# A nanobody against halobacterial ribosomal protein eS17

The surface the nanobody covers on eS17, a small ribosomal subunit protein from Halobacteria, is built from helices and their adjoining loops. It mixes aliphatic and aromatic side chains with polar and charged ones.

Target sequence: MPVQPDYVKKVGGILLERYPEAFTDDFDRNKESVTVLTNVDSKSVRNRIAGYITRRGGEPPRTVEREPSSTAE

Starting nanobody: QVQLQESGGGLVQPGGSLTLSCAASGYTASTRAMGWFRQAPGKENEGVAAISSNGVYTTYADSVKGRFTISRDNAKDTVYLRMNSLKPEDTAIYYCASLRLLLLPEDFVEYWGQGTQVTVSS

Predicted starting complex, target first:
């Protein structure tokens, strides 16, 4: 299946928001959590999602607080 | 090709208990995140509970927390929903579903079951 960068970021962000206790700053832990929380069959795609989560240190994204203009949002 | 078959629905009095079962065929349910959804007449479809493929992570709608328990038996490719302390507002058609993500919004459903009626009435 084709893998889109937008899909990886979207899924990773949702999982972080809904299951913050499942994720840490440890890639191997996050890889396992993605495997059990999704039905994504591709190991490559799961690893990319876990990598996105790990890069965020296991912290969920906030509702996008836009940079300089975010105070106006 | 995937078939999800619910069973265990029926009529029960308020305060009663009921256990729904979902048997999967056409693929190995034990490798999939699964969930239960319900729809009452005139209401939106509502995610009720979901369980990860290994059974370690579960999530519940606030309306059923403490009363409903989702579980699975991967040796039988079967998922269960134990419903305790049933209320009239729990009356609905309950659907088993496989999930792309372990989330309650129906946006992430892969396959739907056929549904089983649960009626809570005195």
């Amino acid at each position: 299946m084709p893998v889109q960068p937008d899909y990886v970021k979207k899924v990773g962000g949702i999982l972080l928001e809904r299951y913050p206790e499942a994720f840490t700053d440890d890639f191997d832990r996050n890889k396992e959590s993605v495997t059990v929380l999704t039905n994504v069959d591709s190991k490559s795609v799961r690893n990319r999602i876990a990598g996105y989560i790990t890069r965020r240190g296991g912290e969920p994204p906030r509702t996008v607080e836009r940079e300089p203009s975010s105070t106006a949002e | 090709q995937v078939q999800l078959q619910e069973s265990g629905g029926g009529l029960v009095q308020p305060g009663g208990s009921l256990t729904l079962s979902c048997a999967a065929s056409g693929y190995t349910a034990s490798t999939r995140a699964m969930g239960w959804f319900r729809q009452a007449p005139g209401k939106e479809n509502e995610g009720v509970a979901a369980i990860s493929s290994n059974g370690v992570y579960t999530t519940y709608a606030d309306s059923v927390k403490g009363r409903f328990t989702i579980s699975r038996d991967n040796a039988k490719d079967t998922v269960y929903l134990r419903m305790n302390s049933l209320k009239p507002e729990d009356t609905a058609i309950y659907y088993c579903a496989s999930l792309r993500l372990l989330l309650l919004p129906e946006d992430f459903v892969e396959y739907w079951g056929q549904g089983t009626q649960v009626t809570v009435s005195s």

Residues are numbered sequentially along each chain, not by an antibody scheme. All structures and binding outcomes here are computational estimates, and none has been measured. Each round makes substitutions in the nanobody and compares the result with the baseline, the best design up to that point.

## Round 1: Asn54Met

Asn54, in the nanobody's CDR2, rests against target Val36. With Asn54Met, computed binding goes down, and the variant has no reliable docked position. Methionine is longer and lacks the amide, so a greasier side chain is apparently not enough to suit this spot beside a valine.

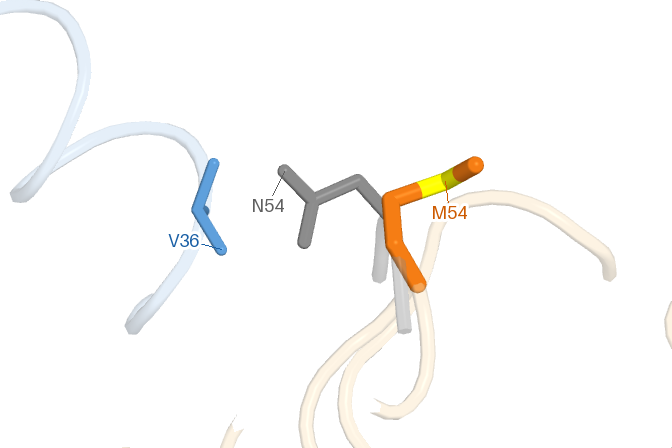
Asn54Met beside target Val36, with the old side chain in gray, the new one in orange and target residues in blue. Throughout, dashed lines are the polar contacts of just the one model drawn; the text follows the consensus of the predictions, so the two can differ.

## Round 2: Tyr57Asp, Thr58Asp, Leu101Ile, Glu110Asp

Tyr57 lies against target Ala22, Val36 and Leu37, while Thr58 has no lasting contact. Leu101 meets target Thr38, and Glu110 hydrogen-bonds to target Asn39.

Predicted binding is greatly reduced, and the placement becomes uncertain. A carboxylate on the nonpolar patch at position 57 is a plausible cause, although the shorter reach of Asp110 could also matter.

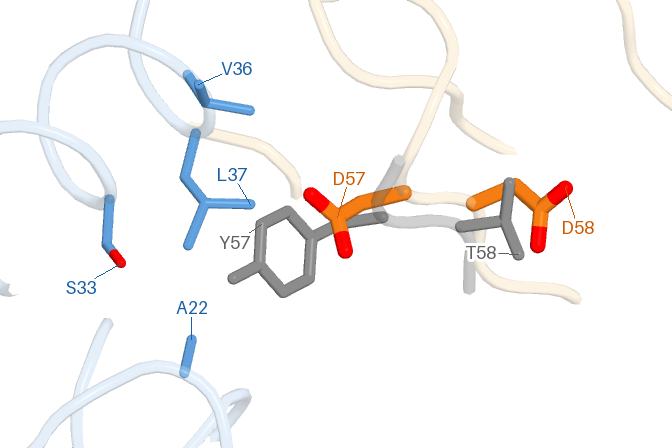
Tyr57Asp and Thr58Asp with target Ala22, Val36 and Leu37.

## Round 3: Asn54Ser

Asn54Ser puts a smaller polar residue where asparagine touches target Val36. The substitution is expected to reduce affinity, and no dependable complex emerges. Since both methionine and serine fall short, the particular size and shape of asparagine may matter here.

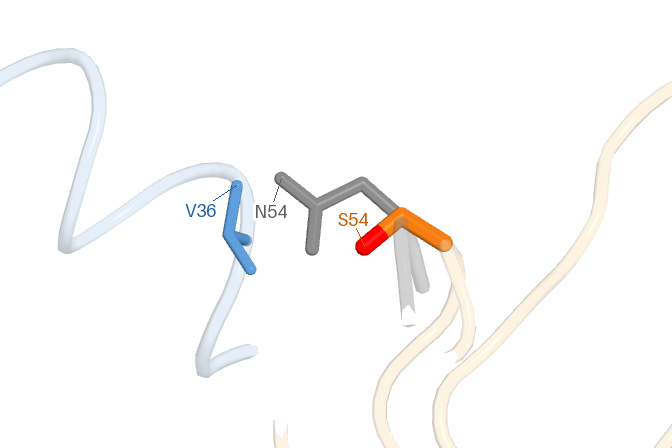
Asn54Ser next to target Val36.

## Round 4: Ser52Asn, Asn54Tyr, Tyr57Phe, Leu99Gly

Ser52, Asn54 and Tyr57 all contact target Val36, with Tyr57 also covering Ala22 and Leu37. The backbone of Leu99 hydrogen-bonds to target Asn39.

Computed binding goes down sharply, leaving the docking unresolved. Larger residues at 52 and 54 may crowd the target valine, and glycine may loosen CDR3, but these effects cannot be separated.

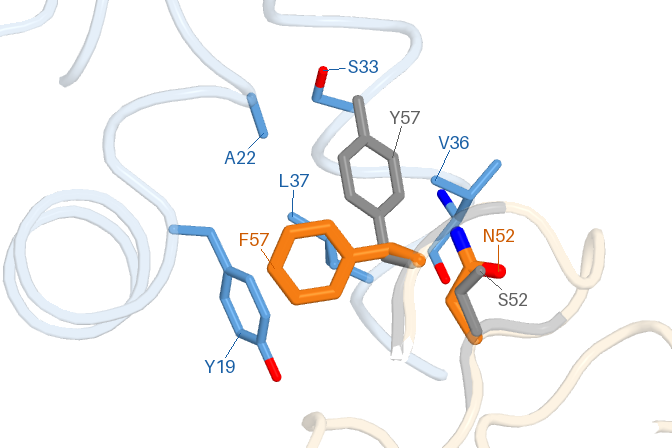
Tyr57Phe and Ser52Asn, laid onto the baseline pose near target Ala22, Val36 and Leu37.

## Round 5: Ala33Val

Ala33, in CDR1, makes a backbone hydrogen bond to target Asn39. On changing it to valine, predicted binding is greatly improved, and the variant becomes the baseline.

Val33 keeps that bond and now nestles against target Leu37, Thr38 and Asn39, while the nanobody's Tyr57 gains contact with target Glu21. The compact branched side chain probably fills space that alanine leaves empty, without disturbing the backbone.

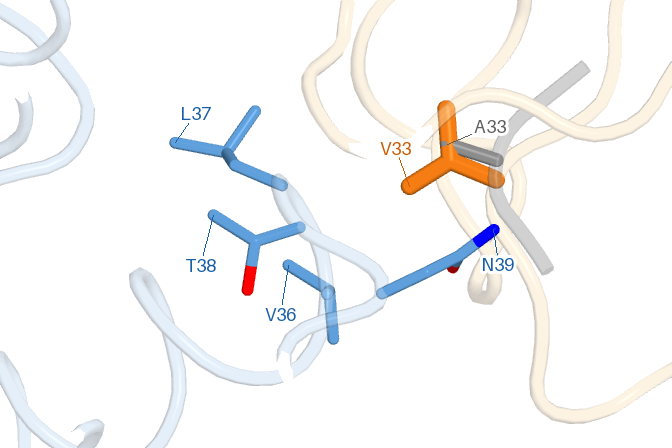
Ala33Val against target Leu37, Thr38 and Asn39.

## Round 6: Val33Met, Val56Ala, Pro105Ser, Phe108Leu

Val33 sits on target Leu37, Thr38 and Asn39, whereas Val56, Pro105 and Phe108 have no persistent target contact. Together the substitutions are expected to reduce affinity substantially, and the complex is poorly defined. Methionine may be too long for the space valine fills, though it is not tested alone.

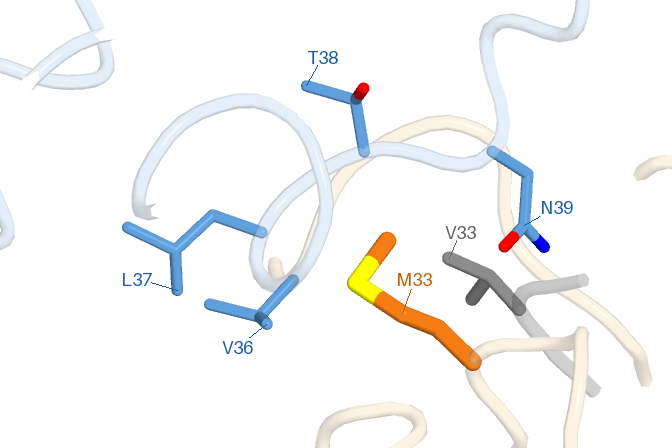
Val33Met with target Leu37, Thr38 and Asn39.

## Round 7: Leu102Ser

Leu102, in CDR3, lies against target Tyr19 and Leu37, and its backbone hydrogen-bonds to both. With serine here, computed binding goes down.

Ser102 retains these contacts and adds a hydrogen bond to target Tyr19. Elsewhere, Ser53 gains a bond to the backbone of target Val36, and Thr59 meets target Tyr19. The contacts alone therefore do not explain the loss; leucine may simply bury more nonpolar surface.

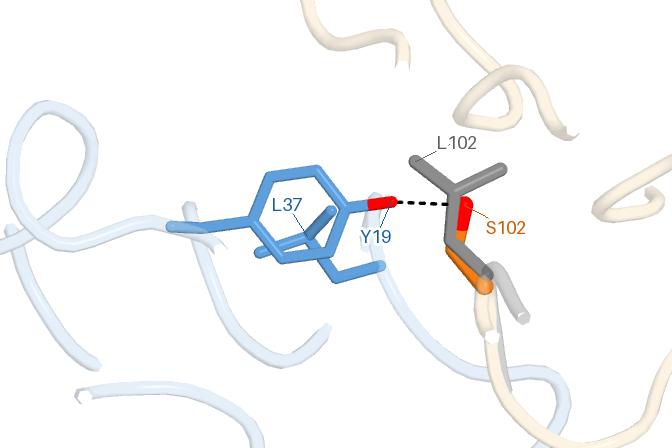
Leu102Ser with target Tyr19 and Leu37.

## Round 8: Tyr27Lys, Ser53Asp, Arg100Asp, Leu102Arg

Tyr27 only grazes target Asn39. Ser53 and Arg100 pair backbone to backbone with target Val36 and Asn39, respectively, and Leu102 covers target Tyr19 and Leu37.

Predicted binding is reduced by a wide margin, with no trustworthy pose. Every new residue is charged, and burying such groups near backbone pairings or nonpolar side chains is likely to be costly.

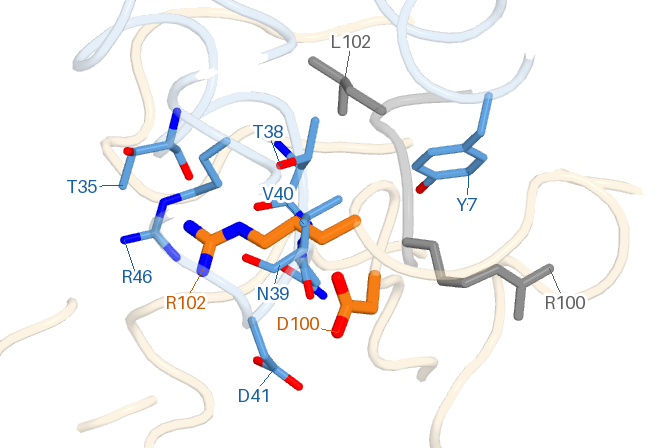
Leu102Arg and Arg100Asp, laid onto the baseline pose near target Tyr7, Thr38, Asn39 and Asp41.

## Round 9: Arg32Gln, Thr59Ile, Ser98Tyr, Leu102Trp

Arg32 contacts target Asn39, hydrogen-bonds to its backbone and forms a salt bridge with target Asp41. Thr59 brushes target Arg18 and Tyr19, Ser98 brushes target Asn39, and Leu102 sits on target Tyr19 and Leu37.

Computed binding goes down steeply, and the nanobody cannot be placed with confidence. The large rings at 98 and 102 may not fit, although no single substitution can be blamed.

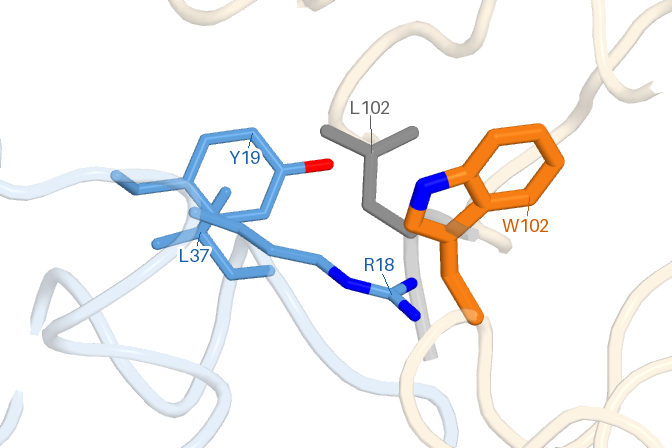
Leu102Trp near target Arg18, Tyr19 and Leu37.

## Round 10: Thr28Gly, Leu99Ile, Pro105Ser, Asp107Ser

Of these positions, only Leu99 engages the target steadily, through its backbone bond to Asn39. The set is expected to enhance affinity, and all four substitutions enter the baseline.

Ile99 keeps the same bond, and the other new residues make no lasting contact. The interface offers no direct explanation, though a change in loop shape or flexibility is possible.

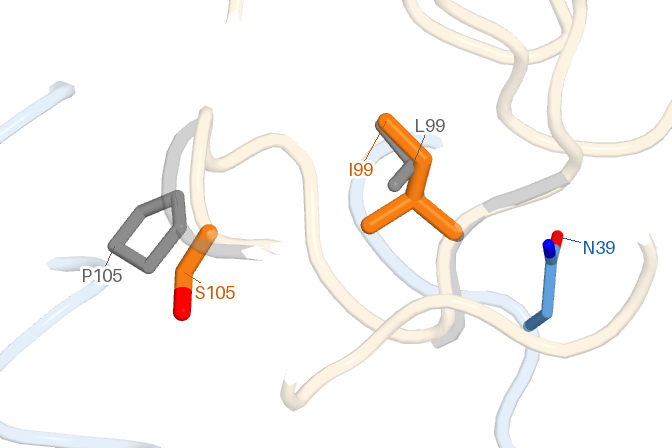
Leu99Ile and Pro105Ser with target Asn39, the previous nanobody laid onto the new pose.

## Round 11: Arg100Leu

Arg100 holds target Asn39 through a hydrogen bond between their backbones. With leucine in its place, computed binding goes up, and Arg100Leu is carried forward.

Leu100 preserves the pairing and adds packing against target Asn39 and Val40. A shorter, uncharged side chain seems to settle on this loop better than arginine does.

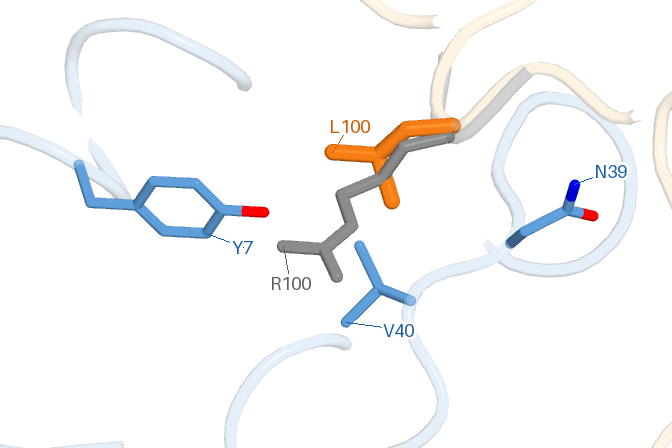
Arg100Leu near target Tyr7, Asn39 and Val40.

## Round 12: Arg32Gln, Val33Glu, Ser52Tyr, Tyr57Ile

Arg32 touches target Asn39 and pairs with Asp41, and Val33 fits against target Leu37, Thr38 and Asn39. Ser52 skims target Val36 and Leu37, which Tyr57 covers along with Ala22.

Predicted binding is strongly reduced, and no clear binding mode is found. Burying a charge at 33 is a likely liability, as are added bulk at 52 and loss of the ring at 57.

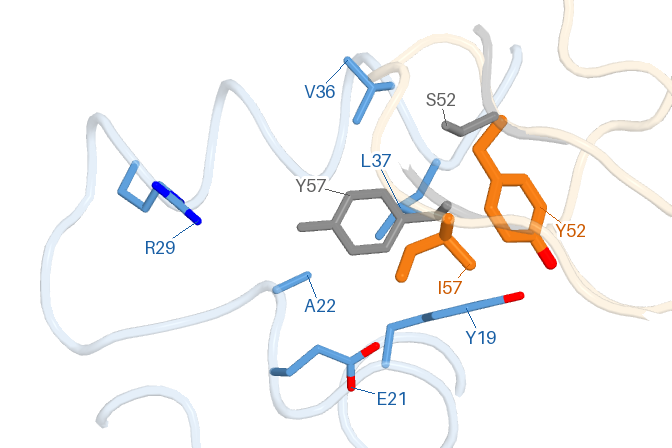
Tyr57Ile and Ser52Tyr, laid onto the baseline pose near target Ala22, Val36 and Leu37.

## Round 13: Ser53Asp, Ile99Leu, Leu101Ile, Leu102Arg

Ser53 hydrogen-bonds to the backbone of target Val36, and the Ile99 backbone bonds to target Asn39. Leu101 now reaches target Val11, Ile14 and Thr38, while Leu102 covers target Tyr19 and Leu37.

A large drop in affinity is expected, and the pose is unreliable. Asp53 and Arg102 also appear together in round 8, which casts suspicion on those charges without isolating either.

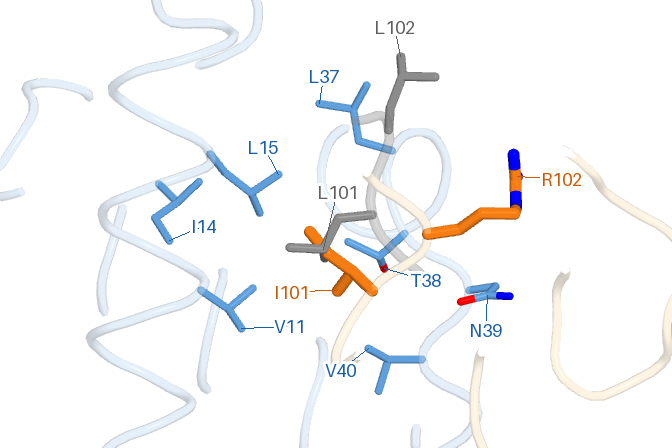
Leu101Ile and Leu102Arg with target Val11, Ile14, Leu37 and Thr38.

## Round 14: Val33Met, Ile99Leu, Leu100Arg, Phe108Leu

Val33, Ile99 and Leu100 all make backbone bonds to target Asn39. Val33 also meets target Leu37 and Thr38, Leu100 meets target Val40, and Phe108 lightly touches target Ile14.

Computed binding goes down markedly, with the docking in doubt. Restoring Arg100 undoes the substitution of round 11, and the Met33 and Leu108 shared with round 6 may add to the cost.

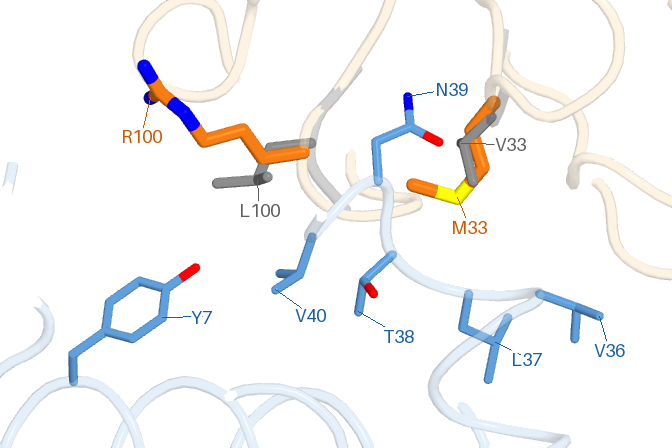
Val33Met and Leu100Arg near target Leu37, Thr38, Asn39 and Val40.

## Round 15: Thr31Asn, Val56Ala, Tyr57Trp, Leu100His

Thr31 and Val56 have no regular target partner. Tyr57 rests on target Ala22, Val36 and Leu37, and Leu100 on target Asn39 and Val40. Predicted binding is improved, and the baseline takes all four substitutions.

Trp57 spreads over target Tyr19, Glu21, Ala22 and Leu37, giving up Val36. His100 keeps the backbone pairing and the Val40 contact, and both packs against and hydrogen-bonds to target Tyr7. Asn31 just reaches target Asn39, while Ala56 stays free. The two new rings are plausible contributors, but neither is tested separately.

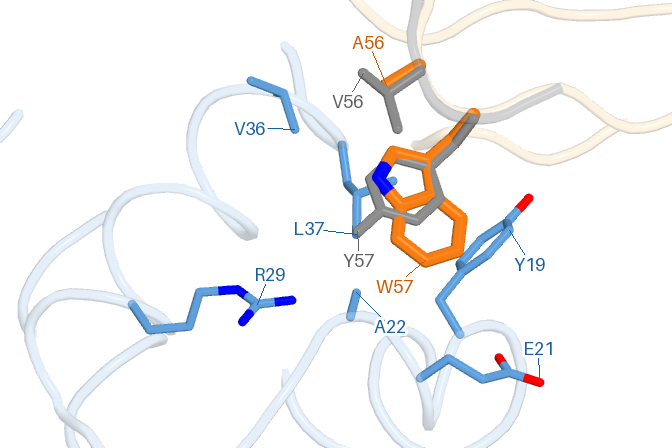
Tyr57Trp and Val56Ala with target Tyr19, Glu21, Ala22 and Leu37.

## Round 16: Arg32Ile

In this baseline, Arg32 leans on target Asn39 without its earlier salt bridge to Asp41. With Arg32Ile, predicted binding is essentially unchanged, so arginine stays. Isoleucine makes the same contact, suggesting that packing matters more than charge at this stage.

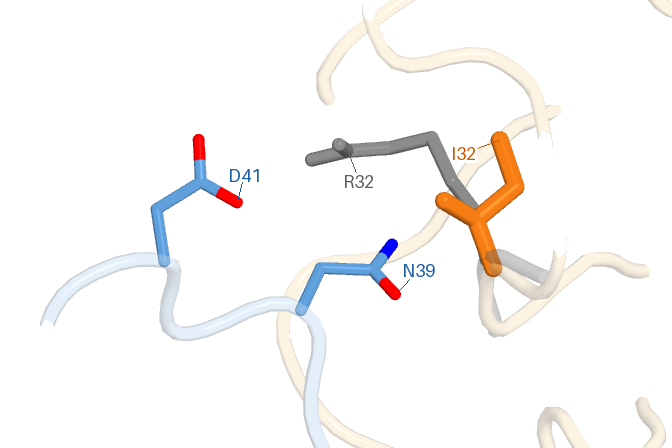
Arg32Ile beside target Asn39 and Asp41.

## Round 17: Arg32Ala, Asn54Gln, His100Ser, Leu101Ile

Arg32 contacts target Asn39, and Asn54 target Val36. His100 engages target Tyr7, Asn39 and Val40, and Leu101 spans target Val11, Ile14 and Thr38. These substitutions are expected to reduce affinity greatly.

Ala32 scarcely reaches its partner, Gln54 loses steady contact, Ser100 keeps only the backbone bond, and Ile101 retains only target Val11. Packing thins at every altered position, which probably accounts for the decline.

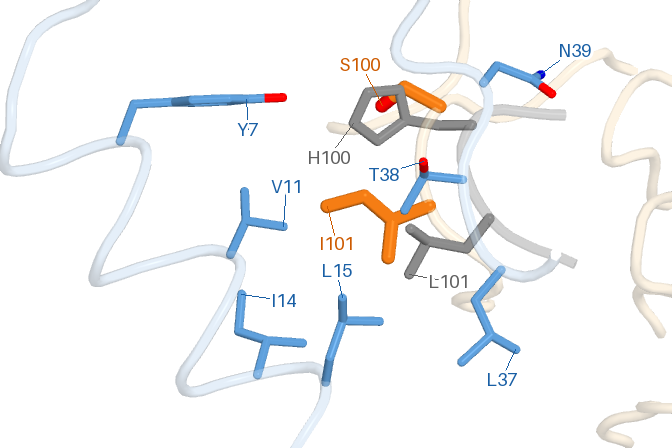
His100Ser and Leu101Ile with target Tyr7, Val11, Ile14, Thr38 and Asn39.

## Round 18: Arg32Ser, Ser52Thr, Asn54Thr, Leu101Val

Arg32 meets target Asn39, Ser52 lightly touches target Val36 and Leu37, and Asn54 rests on Val36. Leu101 lies across target Val11, Ile14 and Thr38.

Computed binding goes down a long way, and no convincing pose remains. Shorter side chains at 32 and 101 may fall short of their partners, and position 54 again loses its asparagine.

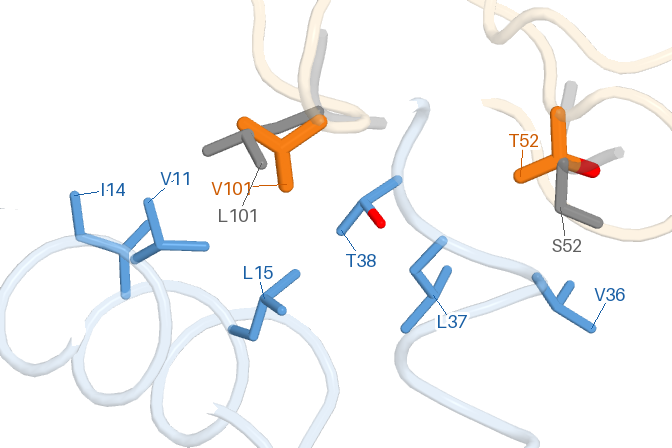
Leu101Val and Ser52Thr with target Val11, Ile14, Val36 and Thr38.

## What this target wants

The best design overall comes from round 15. Its interface is modelled with confidence, and its predicted binding is greatly improved over the start. It carries Thr28Gly, Thr31Asn, Ala33Val, Val56Ala, Tyr57Trp, Leu99Ile, Arg100His, Pro105Ser and Asp107Ser.

Final nanobody: QVQLQESGGGLVQPGGSLTLSCAASGYGASNRVMGWFRQAPGKENEGVAAISSNGAWTTYADSVKGRFTISRDNAKDTVYLRMNSLKPEDTAIYYCASIHLLLLSESFVEYWGQGTQVTVSS

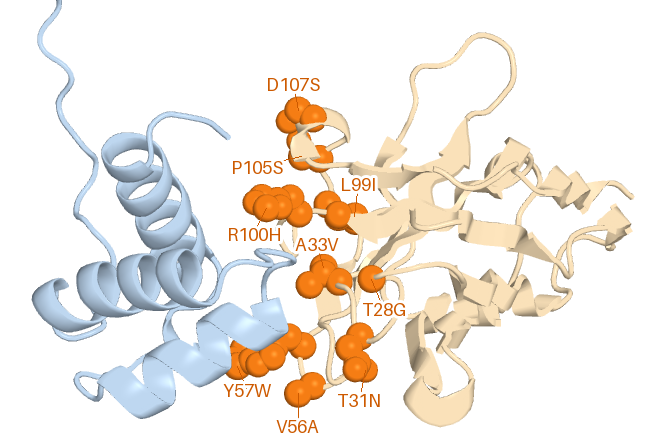
The final complex, with the target in pale blue, the nanobody in pale orange and side chains that differ from the start as orange spheres.

The predictions favor a binder that follows the target from Val36 to Val40 with backbone hydrogen bonds. Nanobody Ser53 pairs with target Val36, and Leu102 with target Leu37. Target Asn39 is the hub, bonded by the backbones of Val33, Ile99 and His100 and by Glu110.

Around these bonds, the favored side chains fit closely. Valine at 33 gives the clearest single gain. Position 100 prefers leucine to arginine, and histidine there reaches target Tyr7. The best design has a broad aromatic ring at 57, asparagine at 54, and leucines at 101 to 103 covering target Val11, Ile14, Arg18, Tyr19 and Leu37. Position 32 accepts arginine or isoleucine.

The predictions argue against methionine or serine at 54 and serine at 102. Less certainly, because the evidence comes from combined substitutions, they disfavor long side chains at 33, added bulk at 52, β-branching at 101, and charges at 33, 53, 57 or 102.